Target, Ribonuclease P protein component from Chloroflexota (possibly one domain of it): MKKELRIRKPLDFSHVYTNGRSWVNGLLVLKALHVDNSHESRFGFTVARRTGNTVVRNTVKRRLRESVRHTLVKDGWDMIFVARQKAAVVSYQELRDAVQSILSKANLLTIDRQEKT
Starting binder, an antibody Fv with its VH and VL chains: VH: EVQLQESGPSLVKPSQTLSLTCSVTGDSVTDGGWSWIRKFPGNKLEYMGYIGFDGSTNYHPSLKSRISITRDTSKNQYYLQLNSVTTEDTATYYCASALGNVWGAGTTVTVSS VL: DIVLTQSPATLSVTPGDSVSLSCRASQSVDIDLHWYQQKSHESPRLLIKYLDERESGIPSRFSGSGSGTDFTLSINSVETEDFGMYFCQQSYSNPWTFGGGTKLEIK

Predicted structure:
Amino acid sequence: MKKELRIRKPLDFSHVYTNGRSWVNGLLVLKALHVDNSHESRFGFTVARRTGNTVVRNTVKRRLRESVRHTLVKDGWDMIFVARQKAAVVSYQELRDAVQSILSKANLLTIDRQEKT
Amino acid sequence: EVQLQESGPSLVKPSQTLSLTCSVTGDSVTDGGWSWIRKFPGNKLEYMGYIGFDGSTNYHPSLKSRISITRDTSKNQYYLQLNSVTTEDTATYYCASALGNVWGAGTTVTVSS
Amino acid sequence: DIVLTQSPATLSVTPGDSVSLSCRASQSVDIDLHWYQQKSHESPRLLIKYLDERESGIPSRFSGSGSGTDFTLSINSVETEDFGMYFCQQSYSNPWTFGGGTKLEIK
């Protein structure tokens, strides 16, 4: 698994929110914008403020980032994952499954069967 | 595979404290949220509350003054305490994951003198 | 408290029939509406989570639909193992609440 690239500039976040598409499941909102097929995908992670205190939100954010790092995704996209309130009451495996599910819903999983060993 | 098992008394006298244990296997009690749910005679279900992976709790408002959900990470268990019980607390008590994807078998508790 | 009203209270059908069970919320619960089955002498079993997400291992004849306040569990071609109680549950607002249930029974 290669190290994920992060969306860093506020304007780049704004572009995704303004021009991207949205998908929702029970634990996550995914906002994604196609940028350029020749570029690696970049990732943003946020946690809804209602999810909990700072310690809880940081834990959820770390689990979400780790879940995405273990997932093979298409290149060429800026993707922002927003953890919903219920993400604070689930196991790591449940959160990881939700990442897989929302990426599948968005058709952003790669069909490549390679995985980091 | 995650499995949950309730244990505790089947009979409690009014005004006493109901204490139940849920043993968790196949996952750590600190890696998810865990709940207590009860089913009254007549098939009415009530979500009593849960404990989150950080140990914080969320309780049904009508129970808040007499309920406590706690956990013991070394035993991989979590617990229900319900104080000052009445016959209206007679129910089948379930432990379950907070979002209900895994349930214990349930234990029937009767509150009677 | 958000009240979930399930109808009908009892639904008598023949195996092979297709049925719909209704759950109405007293206020919006967004997509935080879930469906459980409970057969005699068993624990509740999660069927559908978050409006329309089928839980792993649940047959495809079960599906969920609806929006906001009006929700439906559909069972295409009821099988004999499907008879029992069905509950909806919301996880939008504390206290999280269950509906009163629909009993699915053989006609």
């Amino acid at each position: 698994m290669k190290k994920e690239l992060r969306i860093r500039k506020p304007l780049d976040f704004s572009h995704v929110y303004t021009n991207g598409r949205s998908w929702v499941n029970g634990l996550l909102v995914l906002k994604a914008l196609h940028v350029d097929n020749s570029h690696e995908s970049r990732f943003g992670f946020t946690v809804a403020r209602r999810t909990g205190n700072t310690v809880v939100r940081n834990t959820v954010k770390r689990r979400l980032r780790e879940s995405v790092r273990h997932t093979l995704v298409k290149d060429g996209w800026d993707m922002i994952f927003v953890a919903r309130q219920k993400a604070a009451v689930v196991s790591y495996q449940e959160l990881r499954d939700a990442v897989q599910s929302i990426l599948s819903k968005a058709n952003l999983l790669t069909i490549d069967r390679q995985e980091k060993t | 595979e995650v499995q949950l098992q309730e244990s505790g008394p089947s009979l409690v006298k009014p005004s006493q404290t109901l204490s139940l244990t849920c043993s968790v296997t196949g996952d750590s009690v600190t890696d998810g949220g865990w709940s207590w749910i009860r089913k009254f005679p007549g098939n009415k279900l009530e979500y009593m509350g849960y404990i989150g992976f950080d140990g914080s709790t969320n309780y049904h408002p009508s129970l808040k003054s007499r309920i406590s959900i706690t956990r013991d990470t070394s035993k991989n268990q979590y617990y229900l305490q319900l104080n000052s019980v009445t016959t209206e607390d007679t129910a089948t008590y379930y432990c379950a994951s907070a979002l209900g994807n895994v349930w214990g078998a349930g234990t029937t508790v009767t509150v009677s003198s | 408290d958000i009240v979930l009203t399930q109808s009908p209270a009892t639904l008598s059908v023949t195996p092979g029939d297709s049925v719909s069970l209704s759950c109405r919320a007293s206020q919006s619960v967004d997509i935080d509406l879930h469906w459980y089955q409970q057969k005699s002498h068993e624990s509740p079993r999660l069927l559908i989570k978050y409006l329309d997400e089928r839980e792993s291992g649940i047959p495809s004849r079960f599906s969920g639909s609806g929006s906001g306040t009006d929700f439906t569990l559909s069972i295409n071609s009821v099988e004999t193992e499907d008879f029992g109680m069905y509950f909806c549950q919301q996880s939008y607002s504390n206290p999280w609440t269950f509906g009163g249930g629909t009993k699915l029974e053989i006609k």

Q: Where does this antibody sit, and what holds it there?

A: Residues are counted straight along each chain shown, not by an antibody numbering scheme. H: marks the binder's heavy chain and L: its light chain; residues without a prefix belong to the target. The heavy chain covers a mostly nonpolar patch: H:Tyr50, H:Ala98 and H:Leu99 meet Val89, H:Phe53 lies over Val56, Thr59, Val60 and Ala88, and the backbones of H:Gly33 and Val89 share a hydrogen bond. The light chain faces a basic patch, where L:Asp30 pairs with Arg84 and L:Asp32 with Lys86. H:Asp31 pairs with Arg63. Structures and verdicts alike are computed: whether a candidate is said to bind better or worse rests on its modelled interface, not on a laboratory measurement. The starting design is the first baseline.

Q: What if H:G33N + L:E53D are made together, one in CDR-H1 and the other in CDR-L2?

A: The pair is expected to hurt badly, so the baseline stays. In the baseline, H:Gly33 holds the backbone hydrogen bond with Val89, and the side chain of L:Glu53 hydrogen-bonds to the backbone of Gly26. The model gives no dependable placement for the candidate, so its new contacts cannot be read. Asparagine's added bulk at H:33 may be a problem, but the two substitutions are not separated.

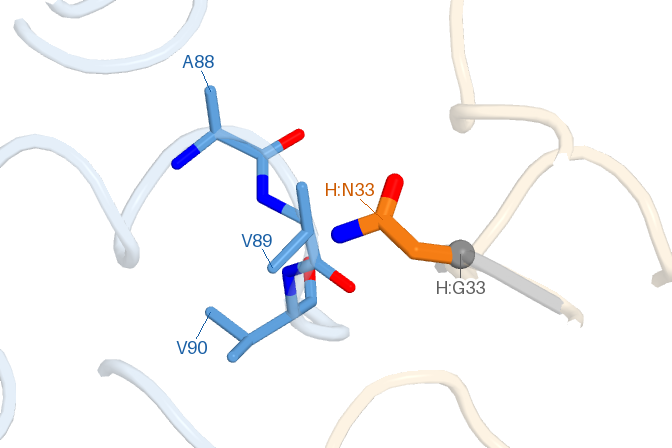
Close-up of H:G33N laid onto the earlier design's pose, near Ala88, Val89 and Val90, with the old side chain gray, the new one orange and the target blue. In every panel, a dashed line is a polar contact in that particular model; the text follows the consensus of the predictions, so the two can differ.

Q: How does the baseline respond to H:G32K + H:G33A + H:G52S, two changes in CDR-H1 and one in CDR-H2?

A: This candidate is expected to help, and it becomes the baseline. H:Gly32 only grazes the target; H:Lys32 lies along Val90 and Ser91 and forms a salt bridge with Glu94. H:Ala33 keeps the backbone bond to Val89 and adds a small nonpolar contact there. H:Ser52 gains a hydrogen bond to the backbone of Ala88. L:Asp32 also reaches Arg84, while H:Asp31 loses its salt bridge with Arg63. A positive side chain suits Glu94, though the credit belongs to the trio.

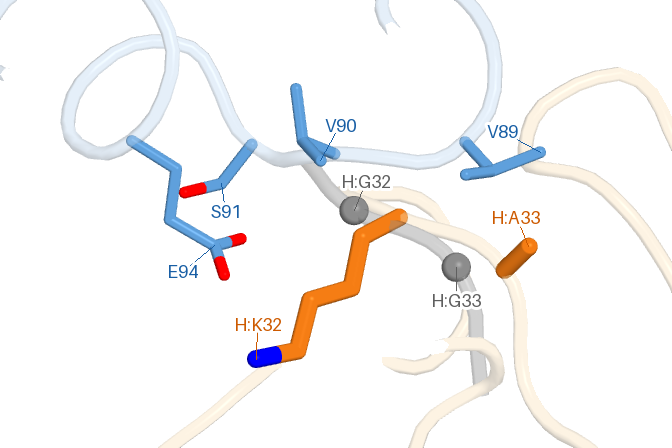
Close-up of H:G32K and H:G33A beside Val89, Val90, Ser91 and Glu94.

Q: Next come H:D31N in CDR-H1 and L:S91D in CDR-L3. What does the pair do?

A: It is expected to help, and the baseline now includes both. H:31 sits at the rim, lightly touching Arg63, Val90 and Ser91 before the change and much the same residues after it. L:Ser91 uses its backbone to hydrogen-bond with Lys86; L:Asp91 keeps that bond and adds packing and a salt bridge with Lys86. Opposite charges offer a plausible reason, but the effect of H:D31N is not isolated.

Q: Does H:D54N + L:Y50N, one substitution in each chain's CDR2, shift the balance?

A: No real change is expected, and the baseline stays. H:54 lies at the edge of the helix around Val56, with only slight contact either way. L:Tyr50 rests on Gly26; L:Asn50 does too, and adds a hydrogen bond to Lys86. Meanwhile, L:Asp91 loses its backbone hydrogen bond to Lys86 and L:Trp96 moves off that lysine. The new polar contact may simply be offset by those losses.

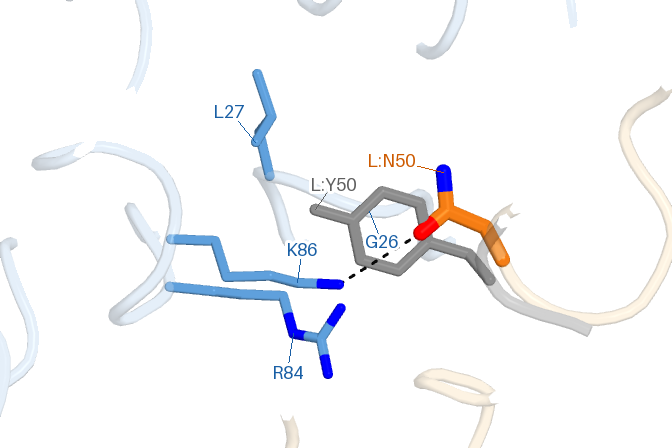
Close-up of L:Y50N near Gly26, Leu27, Arg84 and Lys86.

Q: What follows from H:A33I in CDR-H1 with L:I31T in CDR-L1?

A: The candidate is expected to hurt badly and is set aside. In the baseline, H:Ala33 sits against Val89 and shares a backbone hydrogen bond with it, while L:Ile31 lies against Arg84. No dependable placement emerges for the candidate, so the contacts do not explain the fall. Isoleucine may be too large for the space alanine fills, but L:I31T could also contribute.

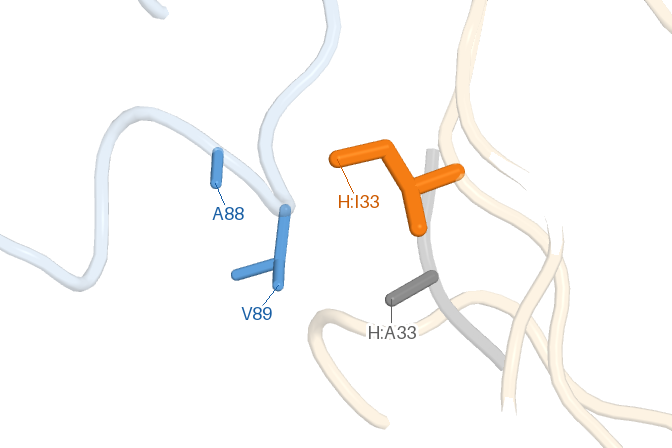
Close-up of H:A33I near Ala88 and Val89.

Q: And a trio, H:F53N in CDR-H2, H:L99I in CDR-H3 and L:D32E in CDR-L1?

A: It is expected to hurt badly, leaving the baseline unchanged. H:Phe53 covers Thr59 and Ala88, whereas H:Asn53 makes only slight contacts. H:Leu99 rests on Lys86 and Val89, but H:Ile99 meets Val90 instead. L:Glu32 keeps the salt bridges with Arg84 and Lys86. H:Asn101 gains a hydrogen bond to Glu94, while H:Ser52 loses its bond to Ala88. Lost nonpolar contact is a reasonable suspect; the trio does not show which change matters most.

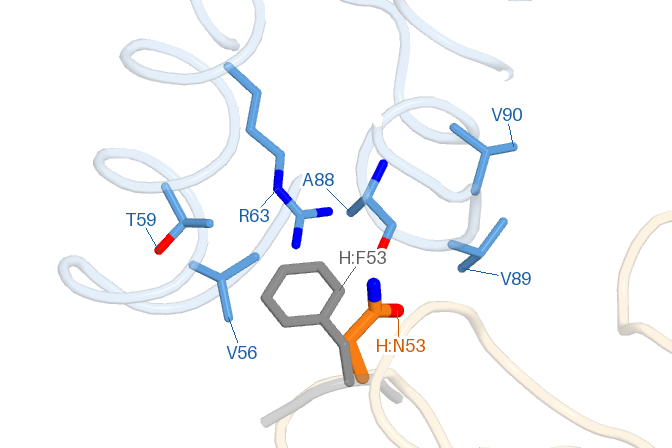
Close-up of H:F53N among Val56, Thr59, Arg63, Ala88, Val89 and Val90.

Q: What do H:S52T in CDR-H2 and H:N101K in CDR-H3 bring?

A: The outcome is expected to be about level, so the baseline stays. H:Ser52 hydrogen-bonds to the backbone of Ala88, and H:Thr52 has no steady contact. H:Asn101 merely brushes Glu94, while H:Lys101 forms a salt bridge with it. L:Trp96 also leaves Lys86. The added charge pairing may be balanced by what is lost elsewhere.

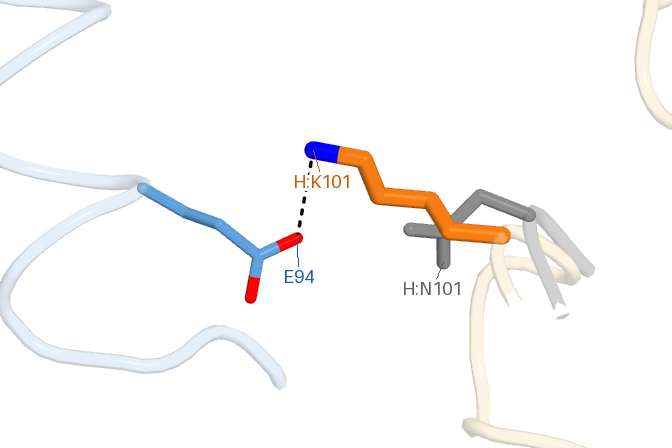
Close-up of H:N101K beside Glu94.

Q: How does H:A33L + H:A98G fare, with one change in CDR-H1 and one in CDR-H3?

A: It is expected to hurt badly, and the baseline is kept. H:Leu33 still lies against Val89, but the backbone hydrogen bond there disappears. H:Lys32 loses its contacts with Val90 and Ser91 and its salt bridge with Glu94. H:Ala98 touches Val89 only lightly, and H:Gly98 not steadily at all. New light-chain contacts with Asn25 and Arg50 do not rescue the prediction. Leucine's extra size may disturb the loop, although H:A98G changes with it.

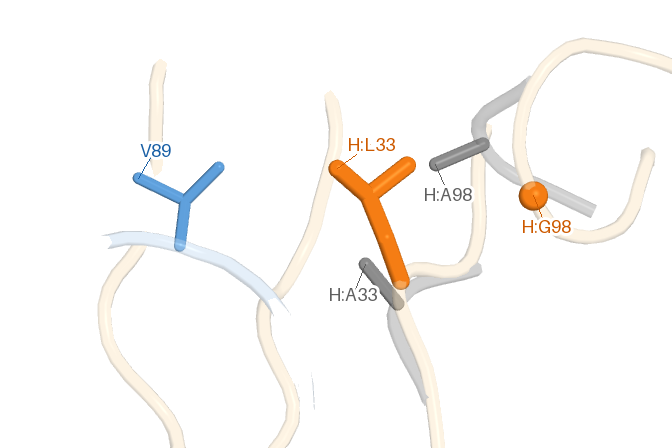
Close-up of H:A33L and H:A98G near Val89, with the old binder laid onto the new pose.

Q: What does H:L99F in CDR-H3 do alongside L:E53D in CDR-L2?

A: The pair is expected to hurt badly; the baseline does not move. H:Leu99 touches Lys86 and Val89, while H:Phe99 sits on Val90. L:Glu53 hydrogen-bonds to the backbone of Gly26, and the shorter L:Asp53 has no steady contact. L:Asp32 loses its salt bridge with Lys86, and L:Asp91 its backbone bond to the same residue. The larger aromatic ring may displace neighbouring contacts, but the blame is shared.

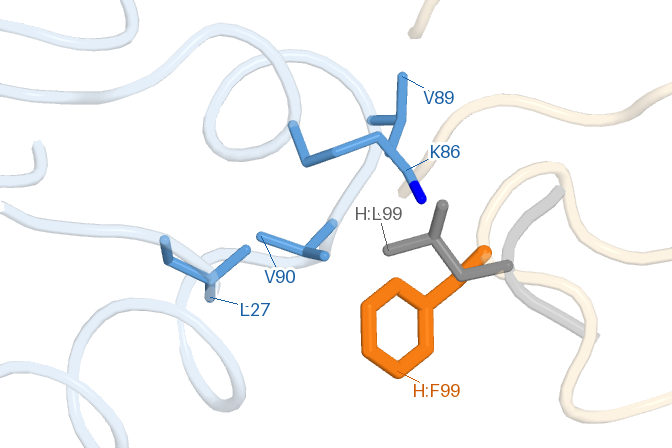
Close-up of H:L99F near Leu27, Lys86, Val89 and Val90.

Q: Suppose H:L99F is paired instead with L:D91S in CDR-L3?

A: This candidate, too, is expected to hurt badly, and the baseline stands. L:Asp91 holds Lys86 by a salt bridge, packing and a backbone hydrogen bond; serine cannot supply the charge. H:Leu99 again starts against Lys86 and Val89. With no dependable placement for the candidate, its new contacts are unknown. Phenylalanine at H:99 is common to this candidate and the last, which makes it a suspect without proving it the cause.

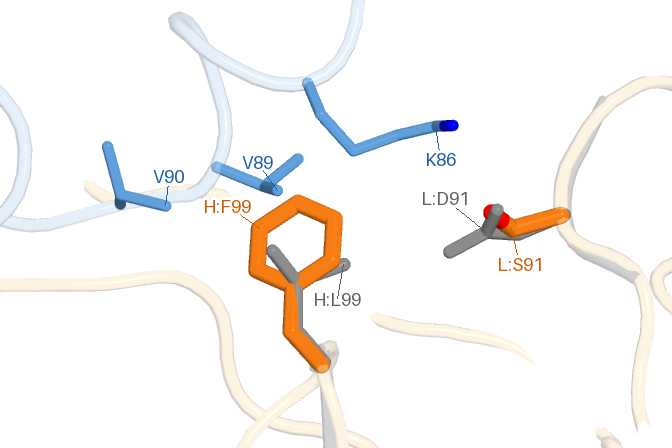
Close-up of H:L99F and L:D91S laid onto the earlier design's pose, near Lys86, Val89 and Val90.

Q: What is the effect of L:Y50D in CDR-L2 and L:N94K in CDR-L3?

A: The pair is expected to help, and both substitutions enter the baseline. L:Tyr50 lies on Gly26; L:Asp50 keeps that contact and adds a salt bridge with Lys86. L:Asn94 has no steady contact, and L:Lys94 only skims Gln85. L:Ile31 moves from Arg84 to Val24 and Asn25, and H:Ala98 settles on Val89. L:Asp91 loses its backbone bond to Lys86, and L:Trp96 leaves that residue. The new acid beside a lysine is the likelier reason, though L:N94K is not tested alone.

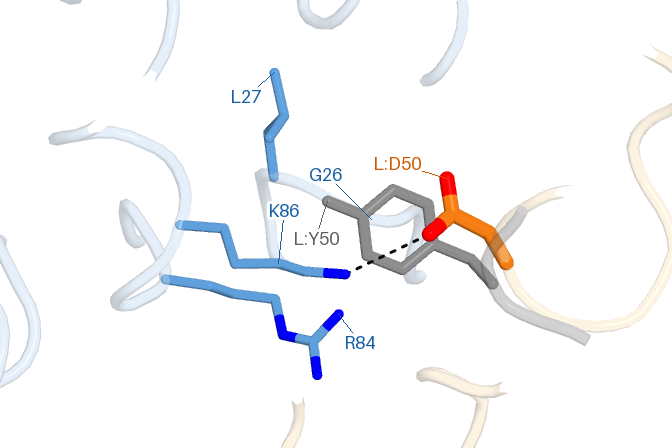
Close-up of L:Y50D near Gly26, Leu27, Arg84 and Lys86.

Q: Within CDR-H1, what happens with H:N31S + H:K32D?

A: The candidate is expected to hurt badly, so the baseline remains. H:31 has only light contacts before and after. H:Lys32 pairs with Glu94 and lies on Val90 and Ser91. H:Asp32 still meets Ser91 and hydrogen-bonds to its backbone, but places a negative charge near Glu94. H:Ala33 loses its backbone bond to Val89, and H:Ala98 its contact there. Like charges probably contribute, with H:N31S a smaller uncertainty.

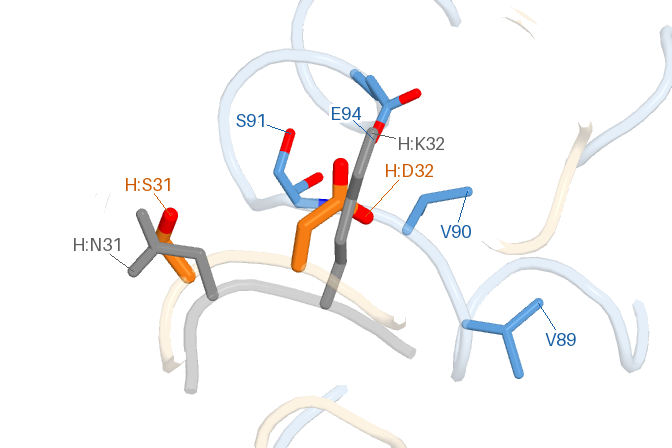
Close-up of H:K32D and H:N31S near Val89, Val90, Ser91 and Glu94.

Q: What if H:K32G in CDR-H1 is joined by H:F53L in CDR-H2?

A: It is expected to hurt badly, and the baseline holds. H:Gly32 has no steady contact, so the salt bridge with Glu94 and the packing on Val90 and Ser91 vanish. H:Phe53 covers Thr59 and Ala88; H:Leu53 shifts to Val89 and Val90. The hydrogen bonds from H:Ala33 to Val89 and from H:Ser52 to Ala88 also go. Losing the lysine's charge is a plausible cause, but H:F53L may add to it.

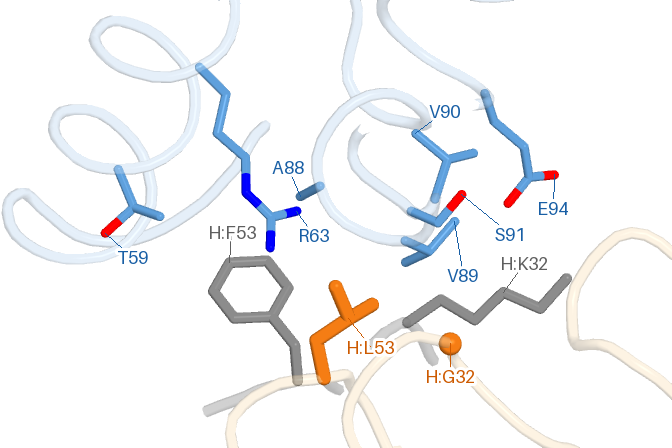
Close-up of H:F53L and H:K32G near Thr59, Arg63, Ala88, Val89, Val90, Ser91 and Glu94.

Q: Does H:F53Y in CDR-H2 sit well with L:I31H in CDR-L1?

A: Together they are expected to hurt, and the baseline stays. H:Phe53 rests on Thr59 and Ala88; H:Tyr53 keeps Thr59 but trades Ala88 for Arg63. L:Ile31 lies against Val24 and Asn25, while L:His31 finds no steady contact. Loss of the nonpolar light-chain contact may matter, but this pair cannot settle it.

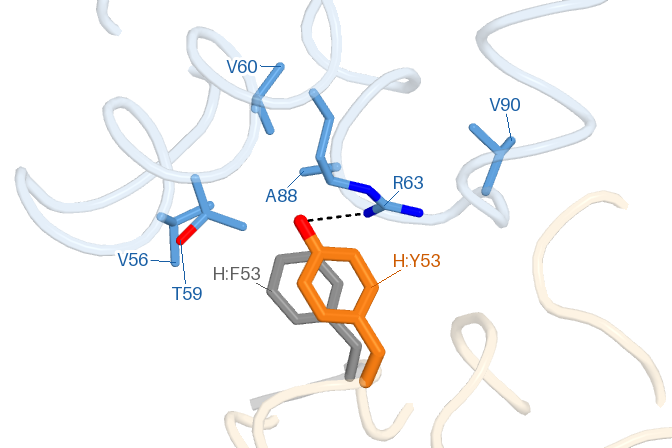
Close-up of H:F53Y near Val56, Thr59, Val60, Arg63, Ala88 and Val90.

Q: The same H:F53Y now comes with L:D30W in CDR-L1 and L:E55D in CDR-L2. What changes?

A: Little is expected to change overall, and the baseline is retained. Here H:Tyr53 keeps both Thr59 and Ala88. L:Asp30 gives up its salt bridge with Arg84, but L:Trp30 lies across Arg84 and Val24. L:55 has no steady contact in either form. Tryptophan's broad surface may make up for the lost charge. Tyrosine at H:53 is evidently tolerable in this setting.

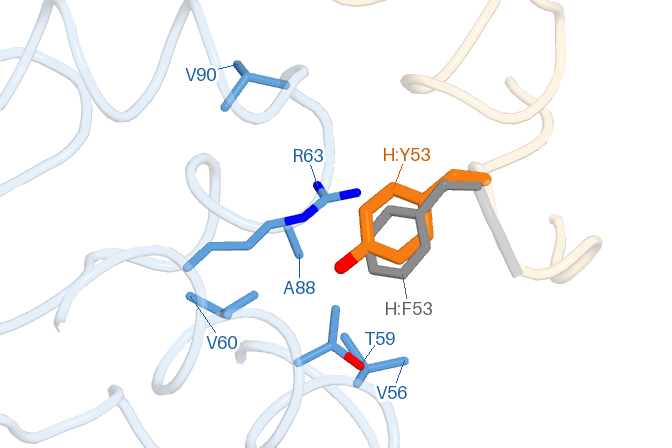
Close-up of H:F53Y near Val56, Thr59, Val60, Arg63, Ala88 and Val90.

Q: What becomes of the light chain with L:I31K + L:D32P in CDR-L1 and L:D50F in CDR-L2?

A: The trio is expected to hurt badly, and the baseline is unchanged. L:Lys31 still touches Val24 and Asn25 but brings a positive charge near Lys105. L:Pro32 loses the salt bridges L:Asp32 makes with Arg84 and Lys86. L:Phe50 covers Gly26, Leu27 and Lys86 without the salt bridge of L:Asp50. H:Leu99 also leaves Lys86 and Val89. Removing two acids from a basic patch is a likely reason, though the shares are unknown.

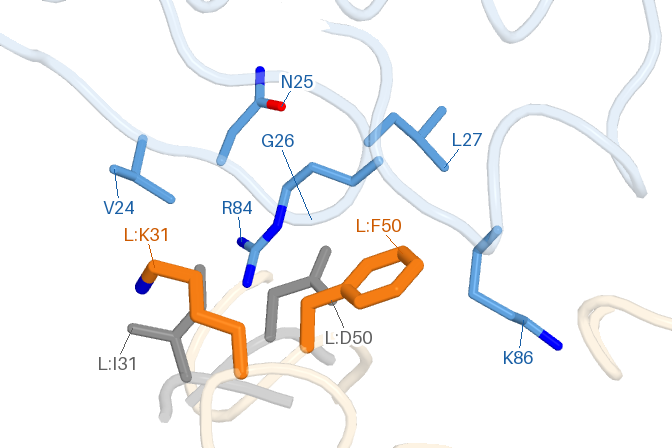
Close-up of L:I31K and L:D50F near Val24, Asn25, Gly26, Leu27, Arg84 and Lys86.

Q: How does H:F53Q in CDR-H2 behave with L:Y92V in CDR-L3?

A: The pair is expected to make no clear difference, so the baseline stays. H:Phe53 gives up Thr59 and Ala88; H:Gln53 instead hydrogen-bonds to the backbones of Ala88 and Val90 and lies on Val89. H:Ser52 loses its bond to Ala88. L:Tyr92 has no steady contact, and L:Val92 just brushes Gln85. New polar contacts may compensate for the lost aromatic surface.

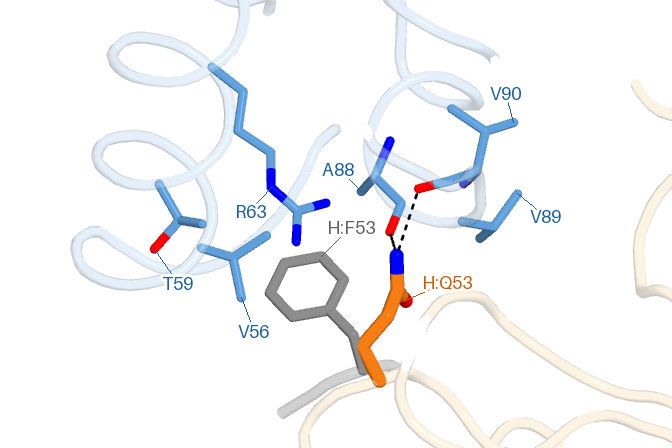
Close-up of H:F53Q near Val56, Thr59, Arg63, Ala88, Val89 and Val90.

Q: And H:F53Q with two CDR-H1 changes, H:N31D + H:K32G?

A: This candidate is expected to hurt badly, and the baseline is kept. H:Gln53 now hydrogen-bonds to Arg63 and to the backbone of Val90. H:Asp31 only grazes Ser91. H:Gly32 has none of the lysine's contacts with Val90, Ser91 and Glu94. The backbone bond between H:Ala33 and Val89 is lost, as are H:Ser52's bond to Ala88 and H:Ala98's contact with Val89. Since H:F53Q is tolerated in the previous candidate, the CDR-H1 changes are the stronger suspects, especially the lost lysine.

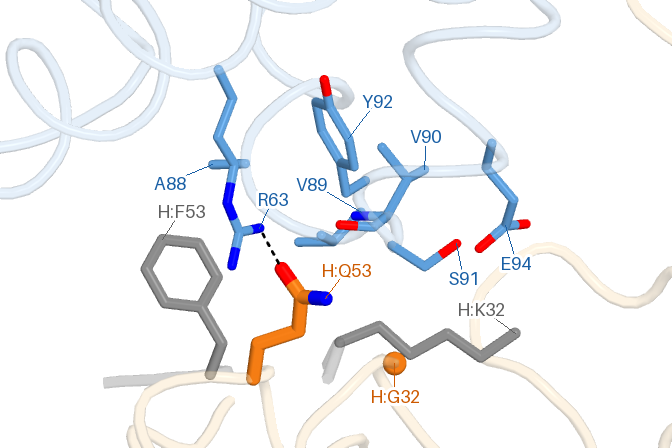
Close-up of H:F53Q and H:K32G near Arg63, Ala88, Val89, Val90, Ser91, Tyr92 and Glu94.

Q: Which design stands at the end?

A: The best is the baseline set by L:Y50D + L:N94K, which also carries H:G32K, H:G33A, H:G52S, H:D31N and L:S91D. It is predicted to be far better than the starting design.
Final binder, VH and VL: VH: EVQLQESGPSLVKPSQTLSLTCSVTGDSVTNKAWSWIRKFPGNKLEYMGYISFDGSTNYHPSLKSRISITRDTSKNQYYLQLNSVTTEDTATYYCASALGNVWGAGTTVTVSS VL: DIVLTQSPATLSVTPGDSVSLSCRASQSVDIDLHWYQQKSHESPRLLIKDLDERESGIPSRFSGSGSGTDFTLSINSVETEDFGMYFCQQDYSKPWTFGGGTKLEIK

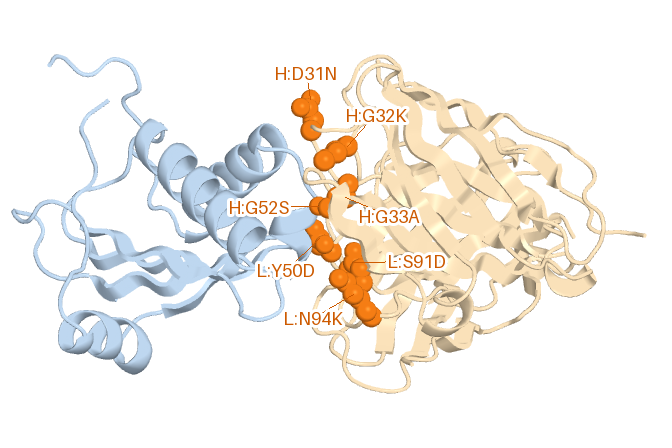
The whole final complex, with the target pale blue, the binder pale orange and the side chains that differ from the start shown as orange spheres.

Q: What does this target want from a binder?

A: The predictions favor a heavy chain that fits closely around Val89 and a light chain that brings acids to Arg84 and Lys86. At H:33, they favor a small residue: alanine appears in the best design, while asparagine, isoleucine and leucine all occur in candidates expected to do far worse. At H:32, lysine suits Glu94; glycine and aspartate fare badly, always with partners. At H:99, leucine is the safe choice, since isoleucine and phenylalanine appear only in badly hurt candidates, though never alone.

H:53 is more forgiving. Phenylalanine stays in the best design, but tyrosine and glutamine can each hold level in some company. Asparagine and leucine there come with large losses that remain unassigned. The H:Ser52 bond to Ala88 looks helpful rather than essential, because two candidates without it hold level.

On the light chain, aspartates at L:32, L:50 and L:91 suit the basic patch. Glutamate at L:32 keeps the same salt bridges, but its overall effect is not isolated. At L:50, asparagine holds level, while phenylalanine belongs to a badly hurt trio. L:Asp30 can give way to tryptophan without a clear predicted cost. Isoleucine at L:31 offers nonpolar contact with Val24 and Asn25; threonine, histidine and lysine there all come in harmful combinations.

The predictions therefore advise against bulk at H:33, a negative charge at H:32 facing Glu94, and stripping acids from the light chain near Lys86. Where substitutions are tested together, these remain preferences to check one at a time.